Mutating a minibinder against an actinomycete DUF3263 protein

The target was a DUF3263 domain-containing protein from Actinomycetes, or possibly one domain of it.

Target sequence: MTSIMTTELLDFEEQWPRWSGRKDEAIRARFGVPPARYFQLLEHAIDTREALEARPILVRRLLRQRAVGGRRNAS

Starting binder, 86 residues: SEEEEVRELYKRILKKLEEIEKLKPEEQKKELKKIEKELREFKEKKPFSEEVKSKLEAAIDIARAARKGLLSVEELKEYFQSQIKQ

This is the structural model for those sequences.
Amino acid sequence: MTSIMTTELLDFEEQWPRWSGRKDEAIRARFGVPPARYFQLLEHAIDTREALEARPILVRRLLRQRAVGGRRNAS
Amino acid sequence: SEEEEVRELYKRILKKLEEIEKLKPEEQKKELKKIEKELREFKEKKPFSEEVKSKLEAAIDIARAARKGLLSVEELKEYFQSQIKQ
Repeated sequence: MTSIMTTELLDFEEQWPRWSGRKDEAIRARFGVPPARYFQLLEHAIDTREALEARPILVRRLLRQRAVGGRRNAS
Repeated sequence: SEEEEVRELYKRILKKLEEIEKLKPEEQKKELKKIEKELREFKEKKPFSEEVKSKLEAAIDIARAARKGLLSVEELKEYFQSQIKQ
């Protein structure tokens, strides 16, 4: 229901890069959603051109982390 | 009570996450998928209240987020620790 802008999600993730109880509370306060919903939105947002243009370093890092699930341990 | 059953589940999951943290990333992903399934099966075993079902759904989704690389296993442990305190 809530319309949350991609840039708002990215700005927040950059301010709060690690999950914690404080981040949990901040997500609820800032976006009015539980952390699980926040992460669903973030998962989809990092696939957009808008996200890559707004926060290229963050987005590339998150995309790399998503891809590593079957890590290629070449070196 | 429902709350106590969930807390005991989360304590068991936390212990599993301690071991999962030691694994290689690809093995961690495999084990996190099992964590997701365990949570889902637990949610479906009983007609829990809507409040408790919502809490369990959140835990499932966070475990999925960890499997997708949006949280580390260490951070997922912190999530479950915080939920046990409640």

The site combined a nonpolar patch, target W19, P35, A36 and F39, with the charged R18 and E43. The binder's third helix and the following loop covered most of this surface, its fourth helix lay against target R18 and W19, and its second helix reached target V68 and G69. Nothing was measured: all structures and outcomes described here are computed predictions.

Candidate 1. The mutation E75W, in the binder's fourth helix, was predicted to weaken binding. The glutamate had rested against target R18 and W19, forming a salt bridge with the first and a hydrogen bond to the backbone of the second. Tryptophan removed the charge and added bulk, either of which might have mattered, and the binder could no longer be placed reliably. The starting design remained the running best.

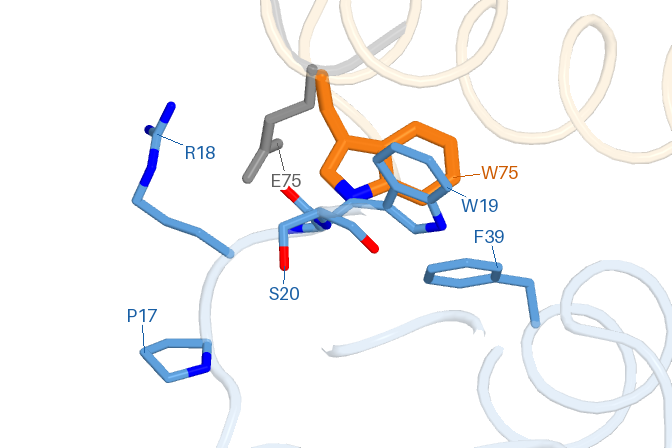
E75W overlaid on the earlier pose near target R18 and W19, with the old side chain gray, the new one orange and target residues blue. The close-ups each come from a single predicted structure, whose polar contacts are dashed; a bond that most other predictions lack is treated as absent in the text.

Candidate 2. With A65V+L70R, predicted affinity fell. Binder A65, in the third helix, and L70, in the following loop, had both lain against target F39, with L70 also meeting E43. The new complex was too uncertain to interpret. A branched valine may have crowded the ring, or arginine may have suited that nonpolar surface poorly. Neither was kept.

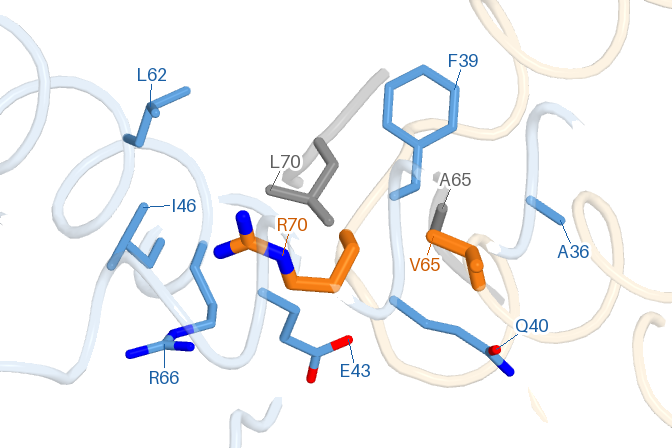
A65V+L70R with target A36, F39, E43 and L62.

Candidate 3. D61N+E75F lowered predicted affinity and was set aside. Binder D61 had contacted target A36 from the third helix, while E75 had paired with target R18. Both negative charges disappeared, and no dependable binding mode emerged. The result echoed the earlier aromatic substitution at position 75, although D61N could also have contributed.

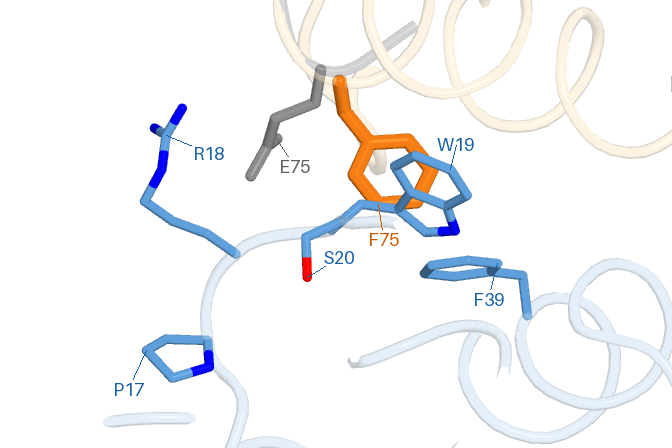
E75F overlaid on the earlier pose, beside target R18, W19 and F39.

Candidate 4. E78Q+Y79E, both in the fourth helix, was predicted to weaken binding. Both original residues had leaned on target W19, and binder E78 had also formed a salt bridge with target R18. The mutations neutralized that acid and replaced an aromatic partner for the tryptophan with a carboxylate. Either could explain why the binder's placement became uncertain, and the starting design stayed.

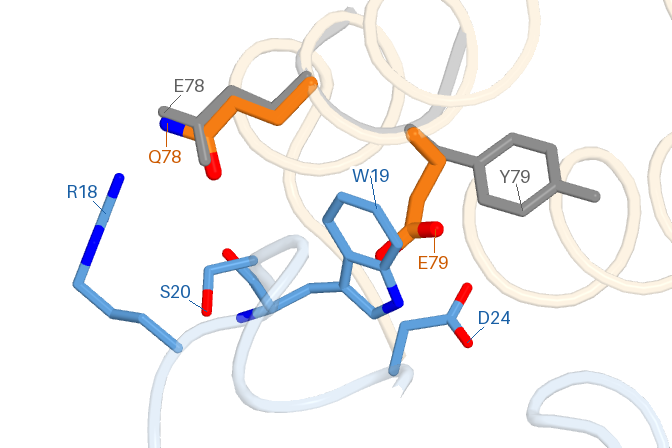
E78Q+Y79E overlaid on the earlier pose, near target R18, W19, S20 and D24.

Candidate 5. With E75G, predicted affinity rose sharply. Glycine gave up the salt bridge to target R18 and the hydrogen bond to W19, which it now only grazed. Elsewhere, the backbone of binder G69 gained a hydrogen bond to target Q65. Removing the side chain plausibly let the binder settle into a better fit, suggesting that glutamate had been an obstacle despite its attractive contacts. This candidate became the running best.

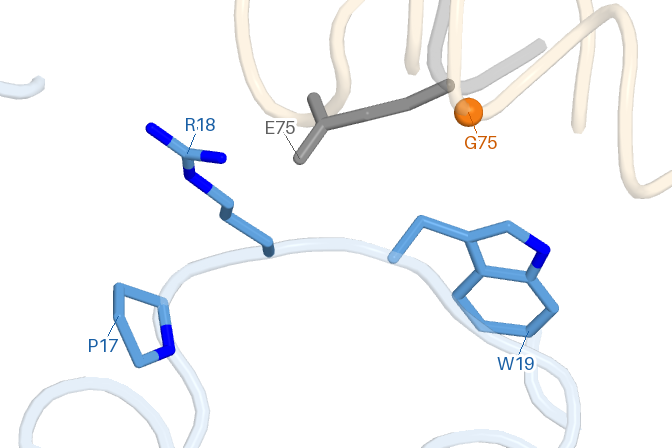
E75G beside target P17, R18 and W19.

Candidate 6. A58N+K68L, both in the third helix, was predicted to strengthen binding. Asparagine rested against target A36, which the shorter alanine had hardly reached. Leucine kept the lysine's contact with target E43 and added R66, perhaps because a neutral chain could lie along the arginine without repulsion. Binder K29 lost a hydrogen bond to the backbone of target V68. Both mutations were carried forward, their separate contributions unknown.

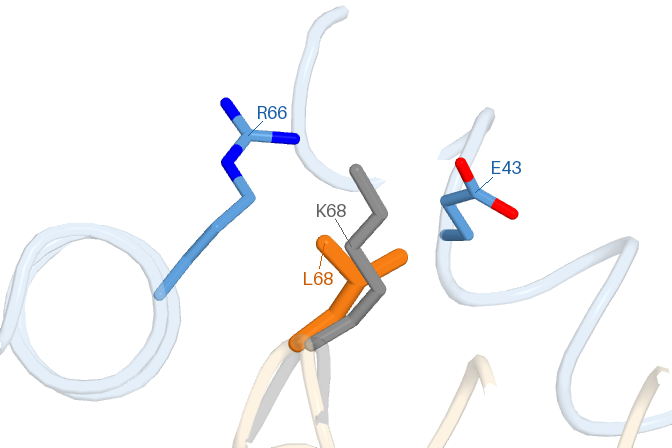
K68L with target E43 and R66.

Candidate 7. I62M+K77R raised predicted affinity and became the running best. In the third helix, methionine retained the isoleucine's contacts with target P35, A36 and F39 and extended to W19. Binder L70 also gained contact with target L62. Position 77, in the fourth helix, had no consistent target partner before or after. The longer, flexible methionine was therefore the likelier cause, although it was never tested alone.

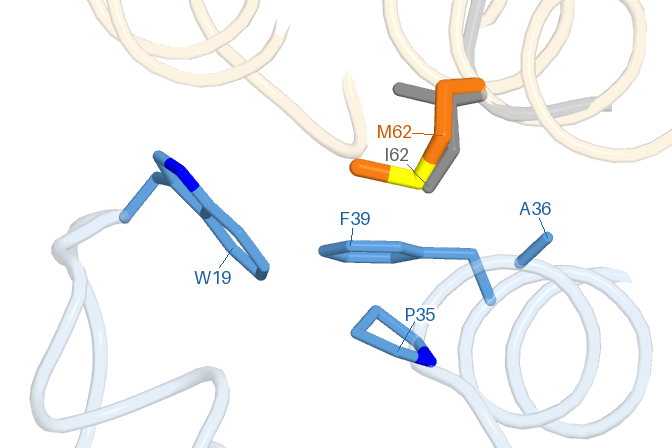
I62M among target W19, P35, A36 and F39.

Candidate 8. L68R+G69K was predicted to weaken binding greatly and was discarded. Binder R68 formed a salt bridge with target E43 but brought its positive charge close to R66. In the loop, lysine lay against target Q65 and R66 without the glycine's backbone hydrogen bond. Binder K29 lost its hold on target Q65 and V68, and binder L70 left target L62, though binder P25 gained contact with V68. Charge repulsion or a less flexible loop may have outweighed the new ion pair.

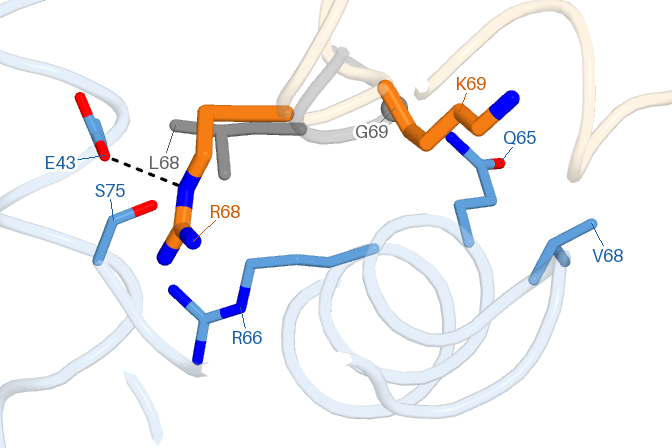
L68R+G69K near target E43, Q65, R66 and V68.

Candidate 9. With P25F+L68W, predicted affinity fell steeply. In the second helix, phenylalanine covered target V68 and G69, where proline had only brushed V68. Tryptophan kept the leucine's partners, target E43 and R66, and binder K29 gained a hydrogen bond to the R66 backbone. These contacts did not explain the decline, and neither mutation was retained.

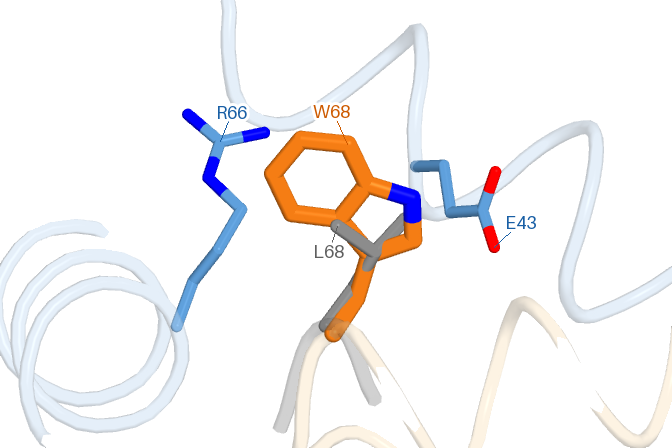
L68W beside target E43 and R66.

Candidate 10. R64M+L68V brought a large fall in predicted affinity. Binder R64, in the third helix, had formed a salt bridge with target E43, whereas methionine merely skimmed Q40. The shorter valine still met target R66 but no longer E43, and the hydrogen bond from binder K29 moved from the backbone of target Q65 to that of R66. Withdrawing from E43 at both positions was a plausible cause. The running best stood.

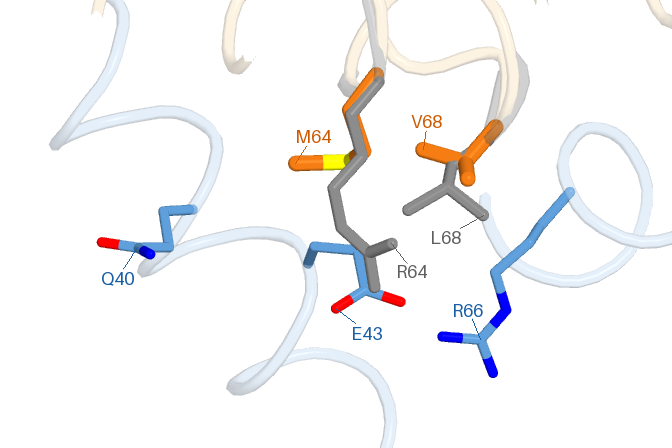
R64M+L68V with target Q40, E43 and R66.

Candidate 11. L70Y+G75R was predicted to weaken binding markedly and was dropped. Binder L70 had nestled among target F39, E43 and L62, while G75 had sat at the edge of target W19. No trustworthy arrangement was obtained. Tyrosine may have been too large for the leucine's place, and arginine restored bulk where its removal had helped.

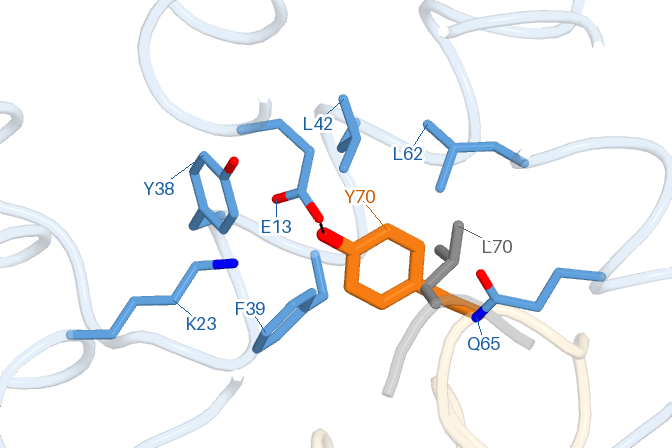
L70Y with target F39, L42, L62 and Q65.

Candidate 12. E26Y+K29R, in the second helix, left predicted affinity essentially unchanged. Tyrosine kept the glutamate's contact with target G69 and added R71 and R72. Arginine preserved the lysine's hydrogen bond to the backbone of target Q65 while shifting from V68 to G69. Binder L70 lost target L62. The added contacts at this edge brought no net benefit, so the running best was retained.

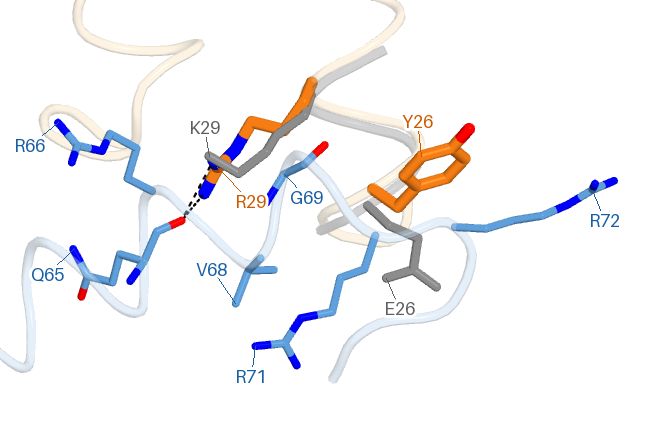
E26Y+K29R near target Q65, V68, G69, R71 and R72.

Candidate 13. After M62R+Y79W, predicted affinity fell sharply. Arginine abandoned the methionine's contacts with target W19, P35, A36 and F39 for a salt bridge with D24. Tryptophan, like tyrosine, lay on target W19, now joined by binder E78. Binder K29, N58 and L70 lost their respective links to target Q65, A36 and L62. An ion pair was probably poor compensation for uncovering the nonpolar patch, and both mutations were left behind.

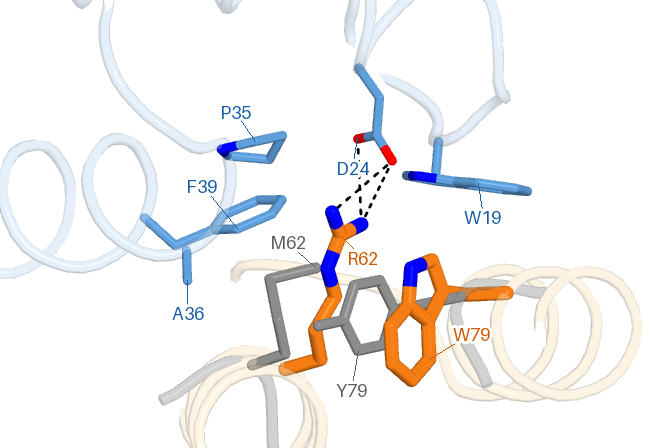
M62R+Y79W with target W19, D24, P35, A36 and F39.

Candidate 14. L68N+L71A was predicted to weaken binding severely. Binder L68 had spanned target E43 and R66, and binder L71, in the loop, had joined the rings of target W19 and F39. A polar amide and a lone methyl group presumably offered too little nonpolar surface in their place. The binder's position became unresolved, and the candidate went no further.

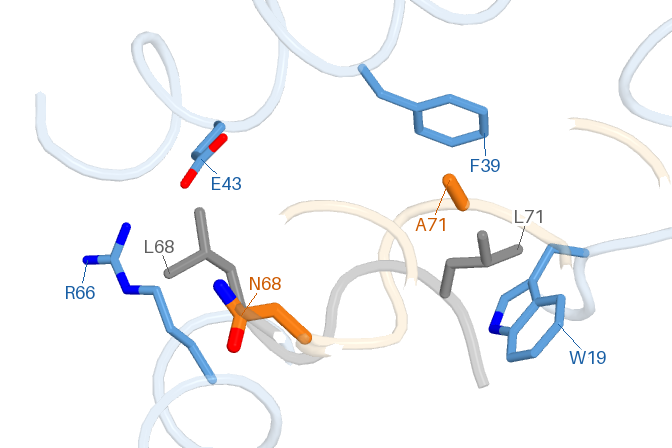
L68N+L71A near target W19, F39, E43 and R66.

Candidate 15. K29Y+E78F greatly lowered predicted affinity. The lysine had donated a hydrogen bond to the backbone of target Q65 and lain along V68; tyrosine met only target G69. Binder E78 by now had only glancing contact with target W19 and S20, and phenylalanine scarcely reached W19. The clearer loss was thus at position 29, though the effects were not separated. Neither mutation was kept.

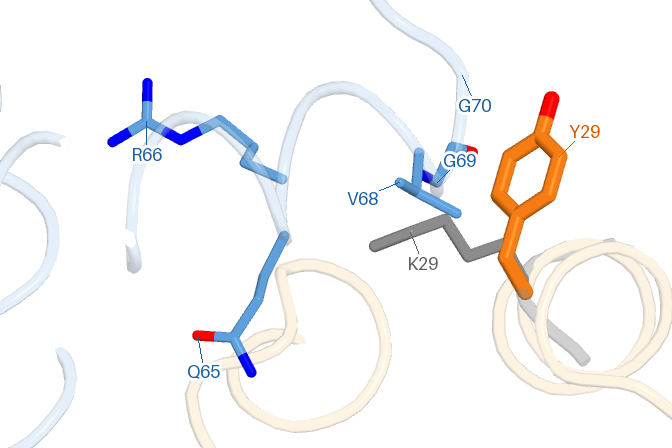
K29Y beside target Q65, R66, V68 and G69.

Candidate 16. With L68F+E78V, predicted affinity fell far below that of the running best. Phenylalanine, like leucine, contacted target E43 and R66, and valine engaged W19 more fully than glutamate had. Binder K29 gained a hydrogen bond to the backbone of target R66, while binder L70 lost target L62. Because candidate 12 had tolerated that same loss, the contacts offered no clear explanation.

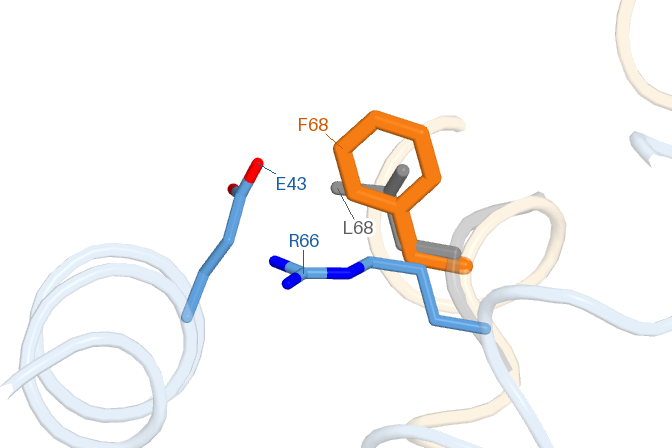
L68F with target E43 and R66.

The best design overall was candidate 7, carrying A58N+I62M+K68L+E75G+K77R. Its interface was modelled with confidence, and its predicted affinity was far above that of the starting design.

Final sequence: SEEEEVRELYKRILKKLEEIEKLKPEEQKKELKKIEKELREFKEKKPFSEEVKSKLENAIDMARAARLGLLSVEGLREYFQSQIKQ

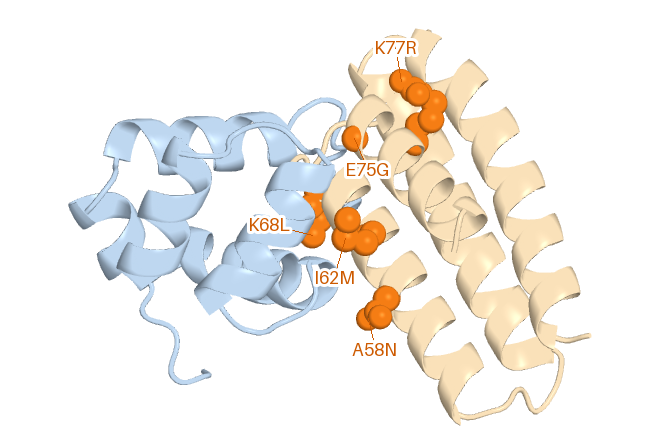
The final complex, with the target pale blue, the binder pale orange and side chains that differ from the start as orange spheres.

For this target, the predictions favored nonpolar cover over W19, P35, A36 and F39. The binder supplied it with a flexible methionine at 62, a small alanine at 65, leucines at 70 and 71, and an aromatic ring at 79. Around that core, the favored design paired binder R64 with target E43, laid binder L68 across target E43 and R66, and held target Q65 by hydrogen bonds from binder K29 and the backbone of binder G69. Glycine at binder position 75 was the only gain traced to a single mutation; the other preferences were inferred from paired changes.

The predictions argued against bulk at binder position 75 and against charge at 62, 70 or 79. At 68, every candidate that replaced leucine with a smaller, polar, charged or aromatic residue fared much worse, though always alongside a second mutation. They also gave no support to adding a salt bridge at the cost of nonpolar fit, or to placing a positive charge beside target R66.